The target was a MazG-like nucleotide pyrophosphohydrolase family protein from Pseudomonadota.

Target sequence: MSGFEDFAGQAQQLEREIARWGLVLGIDWDDSAQVAQLAREAIECHMDRENPECTSKDPKTRARIELFGLAQLMLTVMTESANEGIHTHGGPAWKALGRALYEESANRGERA

Starting nanobody binder, numbered sequentially along its chain: DVQLVESGGGLVQPGGSLRLSCAASGFTSDIQRMGWFRQAPGKEREFIGAISLLASVKYYAVSEKGRFTISRDNSKNTLYLQMNSLRPEDTAVYYCAAGYSLYIDTGAETWDYWGQGTLVTVSS

The predicted pose of the binder on its target:
Amino acid sequence: MSGFEDFAGQAQQLEREIARWGLVLGIDWDDSAQVAQLAREAIECHMDRENPECTSKDPKTRARIELFGLAQLMLTVMTESANEGIHTHGGPAWKALGRALYEESANRGERA
Amino acid sequence: DVQLVESGGGLVQPGGSLRLSCAASGFTSDIQRMGWFRQAPGKEREFIGAISLLASVKYYAVSEKGRFTISRDNSKNTLYLQMNSLRPEDTAVYYCAAGYSLYIDTGAETWDYWGQGTLVTVSS
Repeated sequence: MSGFEDFAGQAQQLEREIARWGLVLGIDWDDSAQVAQLAREAIECHMDRENPECTSKDPKTRARIELFGLAQLMLTVMTESANEGIHTHGGPAWKALGRALYEESANRGERA
Repeated sequence: DVQLVESGGGLVQPGGSLRLSCAASGFTSDIQRMGWFRQAPGKEREFIGAISLLASVKYYAVSEKGRFTISRDNSKNTLYLQMNSLRPEDTAVYYCAAGYSLYIDTGAETWDYWGQGTLVTVSS
């Protein structure tokens, strides 16, 4: 059922890359307002692919898109791991970003 | 310049196997993912699976998991698609794609480079 092969190893690698791209973007994972704004941008770019701020080829926009893709991969890993009864843990960057993404999605009603 | 060249397509009987290759050249360090799509006549390009080059995470379309396997030879910059238990509905042109983004959306519009495709025909 899962499209992934190694939940724990993939989660560790994804955490490292999320943290690395957060550093490139200057993200303070302890600043909940900053992380909430990042989550909002990620959701907006997912919903509106034609948004110029999400299609620019400048380095910061590309780094944000990379981070959003990593977060979506991690979310999928966590969901599929849980469905198989496997406890898979992320690190500090994922815990901050994942919580913010969940909260922002709930505020928007994106289950449609 | 980035170029992707697929090979390995051909005619195969139902139940058979094929291994597709995608030779990449001109790759710069900012290419972040590679993947496979297919397009049957009259249909849109359909996501098969992808690998993130940075994190080496593989992800497959759920419908294709178990039958298709993606692998990569980093030393040759070549992506492979092993297809098993082929059925007539797998008949399509198979495309290799690459992109700058790790974003896991399966839509073709998020990919930056495409090969010309290799035809796979599954027929008795």

All structures and binding effects described here were predicted by computation rather than measured.

## Trial 1: Tyr103→Leu

Predicted binding after Tyr103→Leu, in the binder's CDR3, was better than that of the starting design. The starting binder could not be placed reliably on the target, whereas the variant rested Leu103 against target Gln72. A compact hydrophobic side chain may have been easier to accommodate, although there were no earlier contacts to compare. The mutation was carried forward.

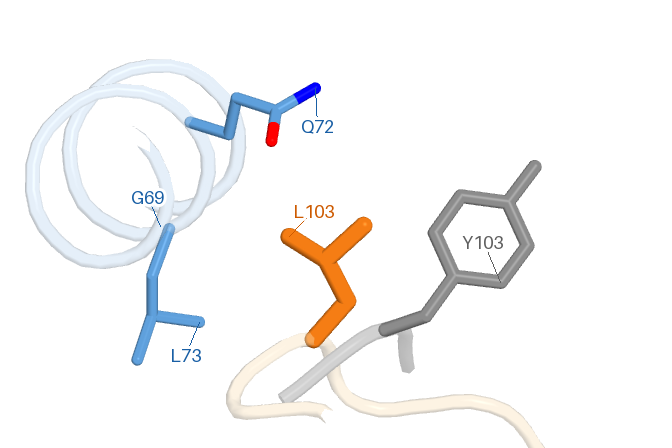
Tyr103→Leu with the old binder laid onto the new pose, showing the old side chain in gray, the new one in orange, and target Gly69, Gln72 and Leu73 in blue. Dashes in these pictures mark polar contacts in a single prediction; the text goes by what most predictions agree on, which may be fewer bonds.

## Trial 2: Tyr100→Glu

In the model, Tyr100→Glu in CDR3 appeared to leave the binder worse at binding the target. Neither the aromatic ring nor the acidic side chain that replaced it touched the target consistently, so the contacts did not explain the loss. Tyr100 was retained.

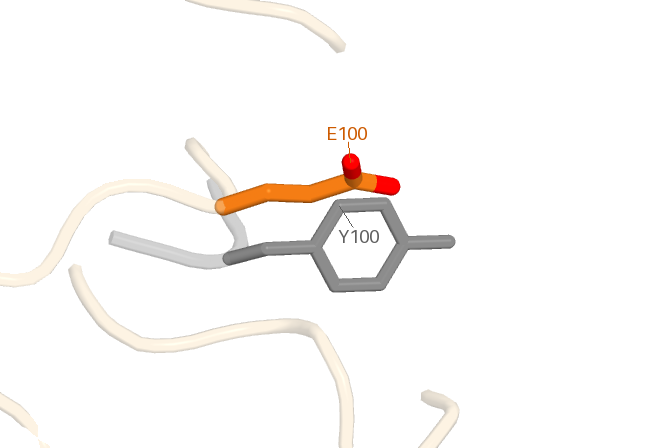
Tyr100→Glu, with no target residue near enough to be drawn.

## Trial 3: Asp30→Pro + Ala55→Lys

Predicted affinity for the Asp30→Pro + Ala55→Lys variant fell sharply. Asp30 in CDR1 had only grazed target Lys57, while Ala55 in CDR2 had lain against target Leu14. The variant had no dependable binding position. A long, charged lysine may have suited that hydrophobic contact poorly, or proline may have distorted CDR1. Neither mutation was kept.

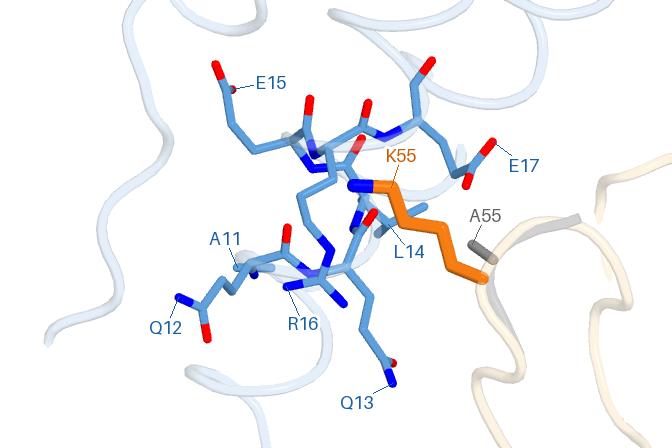
Ala55→Lys, with the variant laid onto the earlier pose near target Gln13, Leu14 and Glu17.

## Trial 4: Leu103→Asp

With Leu103→Asp, the modelled complex seemed more loosely bound than that of the best design so far. Leucine had packed against target Gln72, but with aspartate the binder's placement became uncertain. A short, charged side chain offers little nonpolar surface and is costly to remove from water, which probably made it a poor substitute. Leu103 stayed.

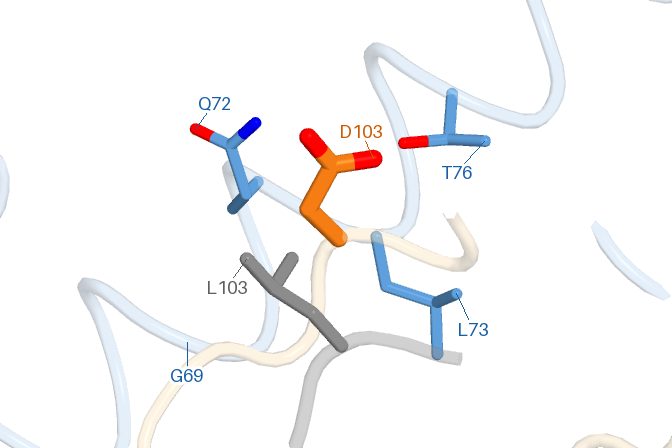
Leu103→Asp beside target Gly69, Gln72, Leu73 and Thr76.

## Trial 5: Ala55→Gln

Ala55→Gln appeared highly detrimental to predicted binding. Alanine had sat against target Leu14, and no reliable arrangement emerged with glutamine in its place. Because glutamine is uncharged, the result showed that a large loss at this position did not require a charge. Added length or polarity might have been enough, and Ala55 was kept.

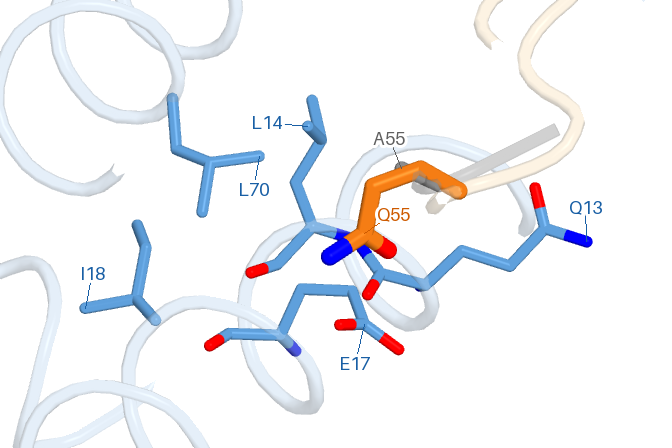
Ala55→Gln, with the variant superimposed on the earlier pose near target Gln13, Leu14, Glu17 and Leu70.

## Trial 6: Leu103→Ser

In the Leu103→Ser variant, predicted recognition of the target was much poorer. The leucine that had met target Gln72 gave way to a small polar residue, and the binder could no longer be positioned with confidence. Together with the aspartate result, this suggested that position 103 needed a substantial nonpolar surface. The mutation was discarded.

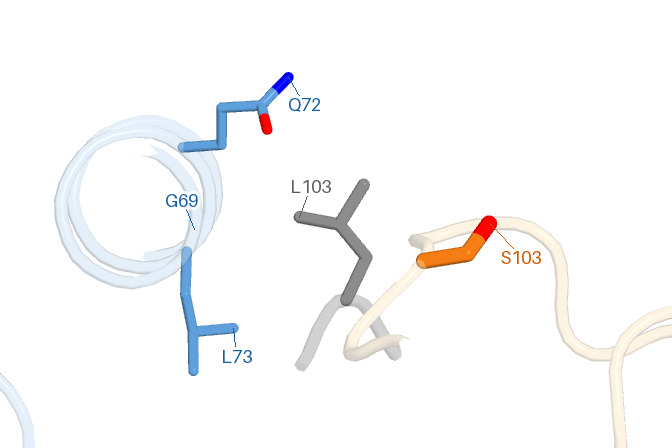
Leu103→Ser, with the variant laid onto the earlier pose beside target Gly69, Gln72 and Leu73.

## Trial 7: Ala55→Asn

Computed binding after Ala55→Asn was far worse than that of the best design so far. Alanine had contacted target Leu14, whereas the asparagine variant gave no trustworthy contacts. Asparagine is one methylene group shorter than glutamine, but its amide was apparently still too bulky or too polar for the site. Ala55 remained.

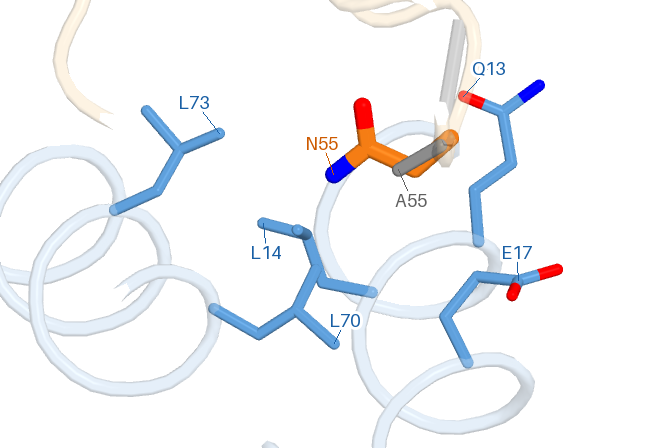
Ala55→Asn, with the variant superimposed on the earlier pose near target Gln13, Leu14, Glu17 and Leu73.

## Trial 8: Ala55→Leu

In the model, Ala55→Leu appeared to leave the binder much worse at binding the target. Leucine might have seemed a natural partner for target Leu14, yet this variant also lacked a well-defined position, and it was dropped. Since polar and hydrophobic replacements fared alike, size was the likeliest common cause: the site seemed to have room for little more than a methyl group.

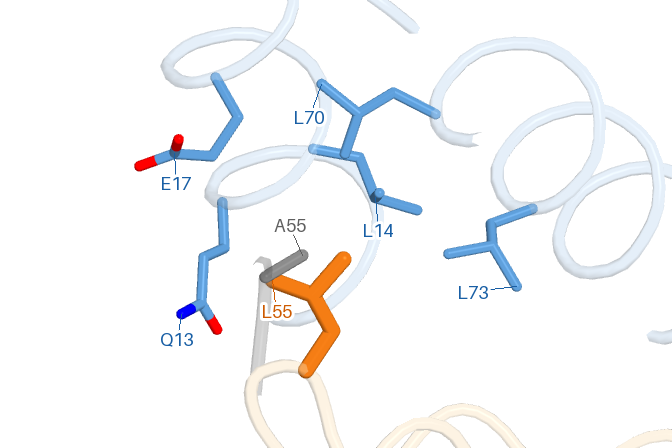
Ala55→Leu among target Gln13, Leu14, Glu17, Leu70 and Leu73.

## Trial 9: Ser52→His + Leu103→Tyr

Predicted affinity for the Ser52→His + Leu103→Tyr variant went up. In CDR2, Ser52 had only brushed target Leu73, whereas the histidine ring packed against it. Position 103 exchanged its contact with target Gln72 for a broad patch of target His46, Arg49, Ile65, Phe68 and Gly69, a plausible seat for an aromatic ring.

The binder also shifted. Its Leu54 left target Glu66 and Leu70 for target Leu14, and its Gln32 lost a hydrogen bond to target Glu66. Binder Ala55 gained both packing and a backbone hydrogen bond with target Gln10.

Both mutations were carried forward. With tyrosine restored, this design differed from the start only by His52, which suggested that histidine favored an orientation in which Tyr103 became useful.

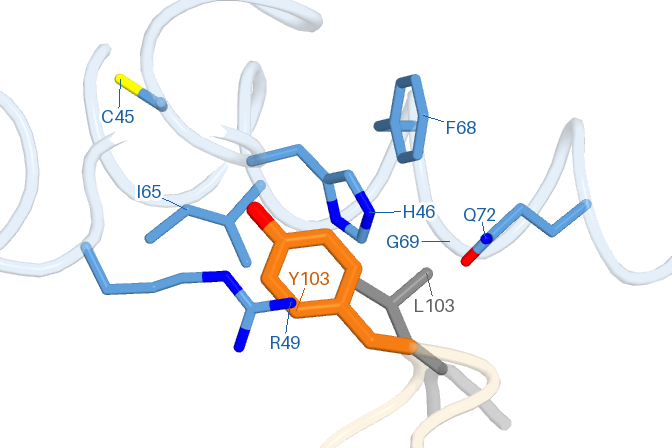
Leu103→Tyr, with the old binder laid onto the new pose near target His46, Arg49, Ile65, Phe68 and Gly69.

## Trial 10: Ala55→Leu + Val57→Leu

With Ala55→Leu + Val57→Leu, the modelled complex seemed far more loosely bound. Binder Ala55 had nestled against target Gln10, Gln13 and Leu14, and binder Val57 against target Leu73, Thr76 and Val77. Enlarging both CDR2 residues left the docking uncertain, probably through crowding. Ala55→Leu had already been harmful alone, so little could be concluded about Leu57. Neither was kept.

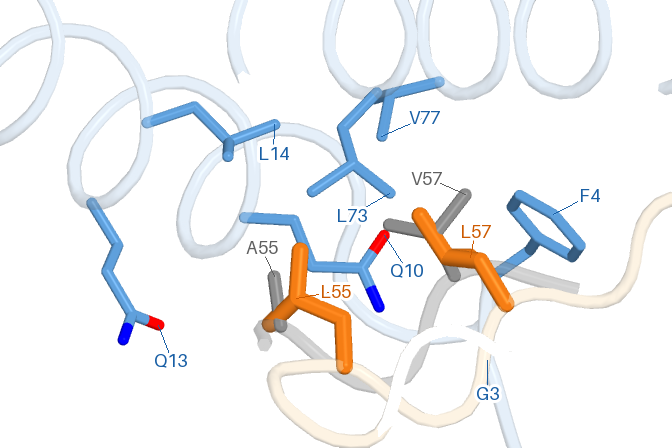
Ala55→Leu + Val57→Leu near target Gln10, Gln13, Leu14, Leu73 and Val77.

## Trial 11: Leu54→Gly + Lys58→Arg

Leu54→Gly + Lys58→Arg, both in CDR2, appeared strongly detrimental to predicted binding. Leu54 had lain against target Leu14 and Glu17, but glycine scarcely reached the latter. Arg58 formed a salt bridge with target Glu5, where lysine had only skimmed target Thr76.

As the binder moved, the backbones of its Ser29 and Ala55 gained hydrogen bonds to target Arg62 and Gln13, respectively, while Ala55 lost its hold on target Gln10. The new polar contacts apparently could not compensate for lost packing or a more flexible loop. The pair was rejected.

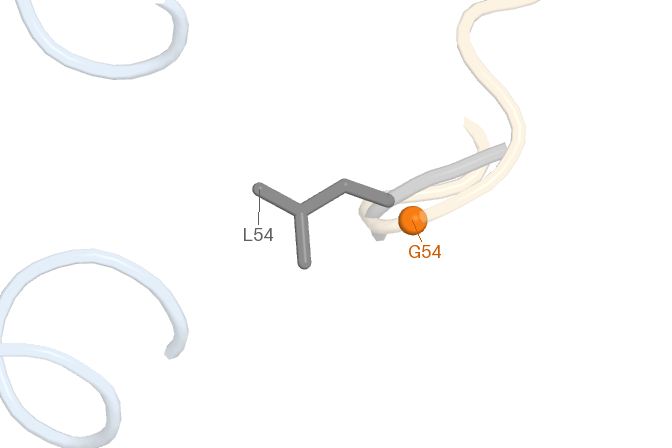
Leu54→Gly, with the old binder laid onto the new pose and no target residue close enough to be drawn.

## Trial 12: Leu54→Ser + Tyr103→Phe

In the Leu54→Ser + Tyr103→Phe variant, computed recognition of the target was far poorer. Position 54 traded its packing against target Leu14 and Glu17 for a hydrogen bond to target Glu66. Phe103 met target Arg49 and Gln72 but left the rest of the tyrosine's patch. In the shifted complex, binder Ala55 and Val57 lost target Gln10 and Thr76, respectively. The missing leucine, the missing tyrosine hydroxyl or both could have been responsible, and neither mutation was retained.

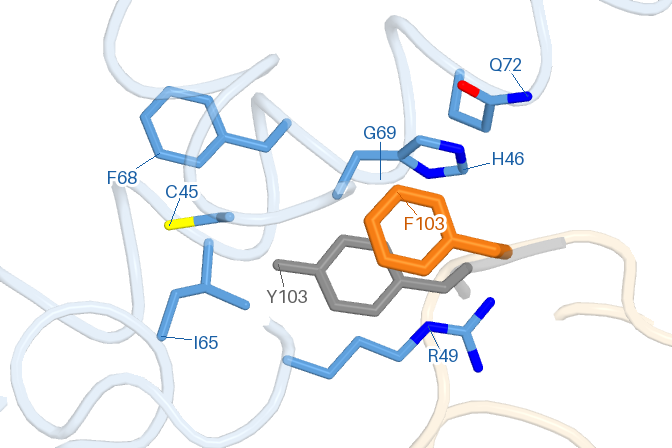
Tyr103→Phe beside target His46, Arg49, Ile65, Phe68 and Gln72.

## Trial 13: His52→Phe + Tyr103→Ser

Predicted binding after His52→Phe + Tyr103→Ser was much worse than that of the best design so far. Phe52 preserved the contact with target Leu73, but Ser103 made only glancing contact with target His46 and Gln72. Binder Ile104 also lost its backbone hydrogen bond to target Gln72, and binder Ala55 parted from target Leu14 while gaining a hydrogen bond to target Gln13. Removing the tyrosine ring was a plausible cause, although its effect was not isolated. Both mutations were dropped.

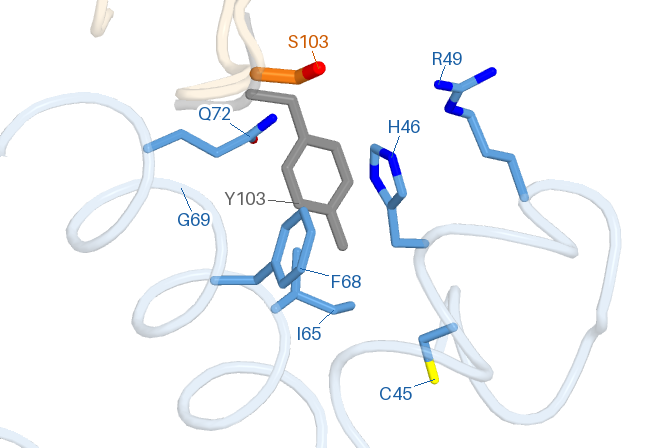
Tyr103→Ser near target His46, Arg49, Ile65, Phe68 and Gln72.

## Trial 14: Tyr103→Leu + Ile104→Pro

In the model, Tyr103→Leu + Ile104→Pro appeared to leave the binder far worse at binding the target. Of the tyrosine's partners, Leu103 kept only target Phe68. Pro104 still touched target Gln72, but lost the backbone hydrogen bond to it and the packing against target Leu73. Proline lacks a backbone NH and restricts loop shape, either of which might have broken that bond. The pair was not carried forward.

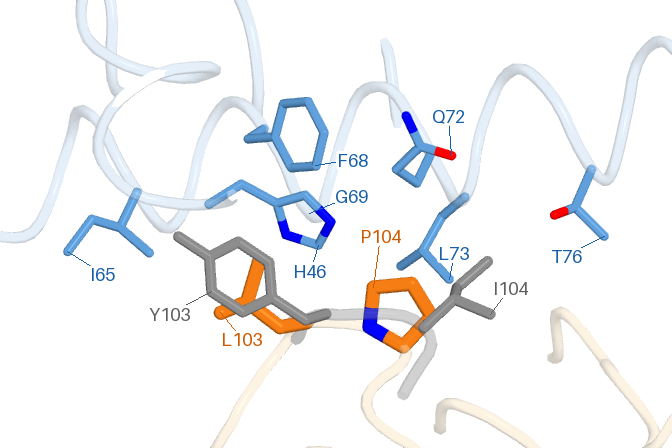
Tyr103→Leu + Ile104→Pro beside target His46, Phe68, Gln72 and Leu73.

## Trial 15: Leu54→Trp + Ala55→Leu

Predicted affinity for the Leu54→Trp + Ala55→Leu variant dropped steeply. The original residues had together covered target Gln10, Gln13, Leu14 and Glu17, whereas the bulkier pair yielded no credible placement. This agreed with a tight fit at position 55, but left the effect of tryptophan alone unknown. Leu54 and Ala55 stayed.

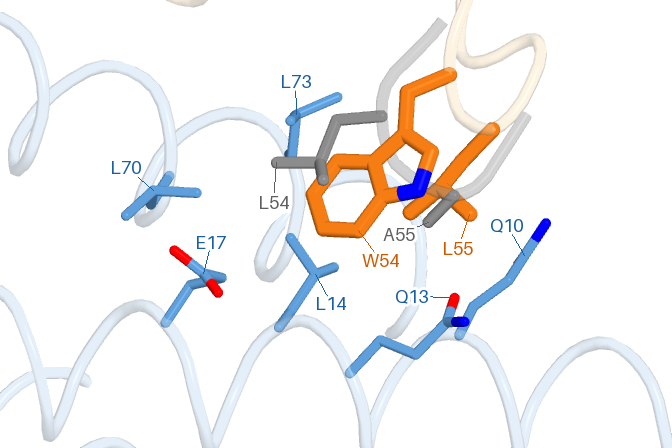
Leu54→Trp + Ala55→Leu near target Gln10, Gln13, Leu14 and Glu17.

## Trial 16: Ile104→Val

With Ile104→Val in CDR3, the modelled complex seemed more tightly bound. Valine kept both the backbone hydrogen bond and the packing with target Gln72, while giving up contact with target Leu73. The contacts alone did not explain the gain, though a smaller side chain with the same β-branching may have eased crowding against the helix. This variant became the best design so far.

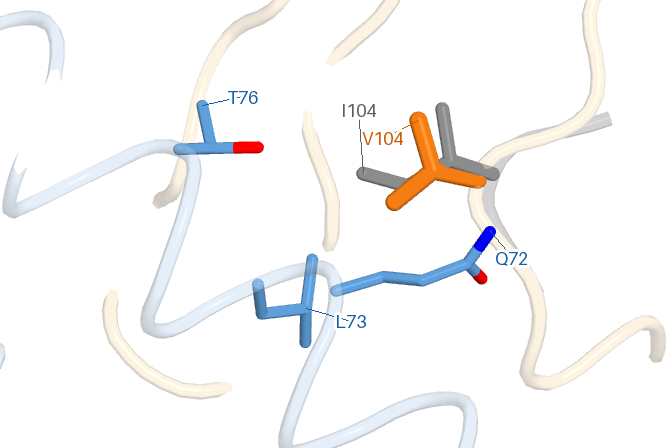
Ile104→Val beside target Gln72, Leu73 and Thr76.

## Trial 17: Ser56→Gly + Tyr100→Glu

Taken together, Ser56→Gly + Tyr100→Glu appeared to matter little for predicted binding. In CDR2, Gly56 kept the backbone hydrogen bond to target Gln10, which needed no side chain. Glu100 lightly touched target Lys57, whereas tyrosine had lacked a regular partner. Since Tyr100→Glu had been unfavorable earlier, either glycine offset it or it mattered less in this design. The pair was not adopted.

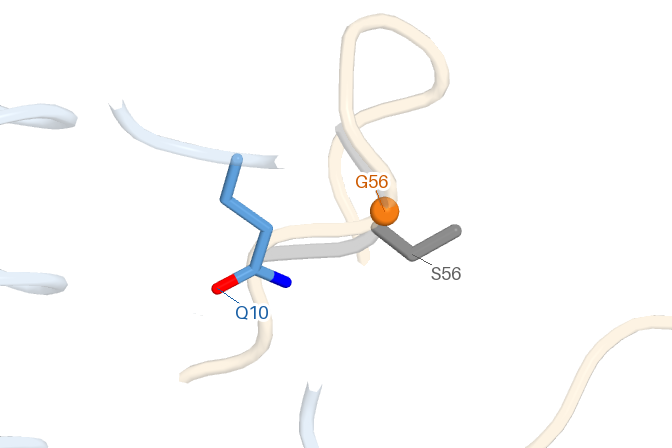
Ser56→Gly beside target Gln10.

## The final design and what the target favored

The best design overall came from trial 16 and differed from the start by Ser52→His + Ile104→Val. It was predicted to bind far better than the starting design, with moderate confidence in the modelled interface.

Final sequence: DVQLVESGGGLVQPGGSLRLSCAASGFTSDIQRMGWFRQAPGKEREFIGAIHLLASVKYYAVSEKGRFTISRDNSKNTLYLQMNSLRPEDTAVYYCAAGYSLYVDTGAETWDYWGQGTLVTVSS

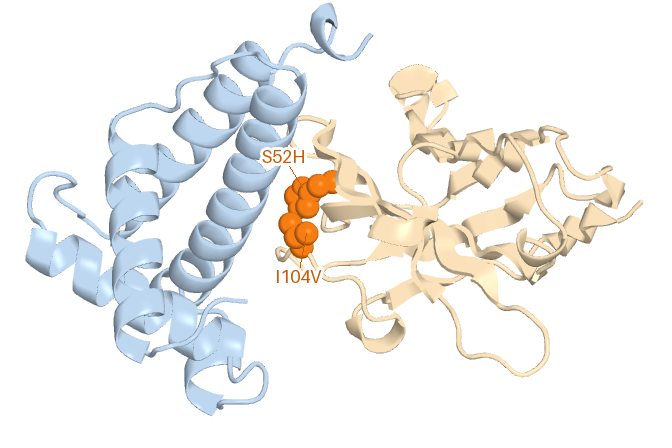
The whole final complex, with the target in pale blue, the binder in pale orange and the side chains that differ from the start as orange spheres.

The predictions favored an interface carried by CDR2 and CDR3, mostly against target helices. In CDR2, they favored a histidine ring at 52 against target Leu73, a hydrophobic leucine at 54 against target Leu14 and Glu17, and a small alanine at 55. The backbones of binder residues 55 and 56 hydrogen-bonded to target Gln10, while Val57 offered a compact nonpolar surface to target Leu73, Thr76 and Val77.

In CDR3, with His52 present, they favored tyrosine at 103 across target His46, Arg49, Ile65 and Phe68, and valine at 104 with its backbone bonded to target Gln72. Binder Leu102 rested on target Glu66, and salt bridges joined binder Asp105 to target Arg49 and framework Lys65 to target Glu80, although no trial tested these positions.

The clearest things to avoid were larger side chains at binder position 55 and small polar or acidic ones at 103. Glycine or serine at 54 and proline at 104 also looked unfavorable, but only in paired mutations. Overall, the predictions favored side chains sized to their sites, and new polar contacts did not rescue variants that had lost close packing.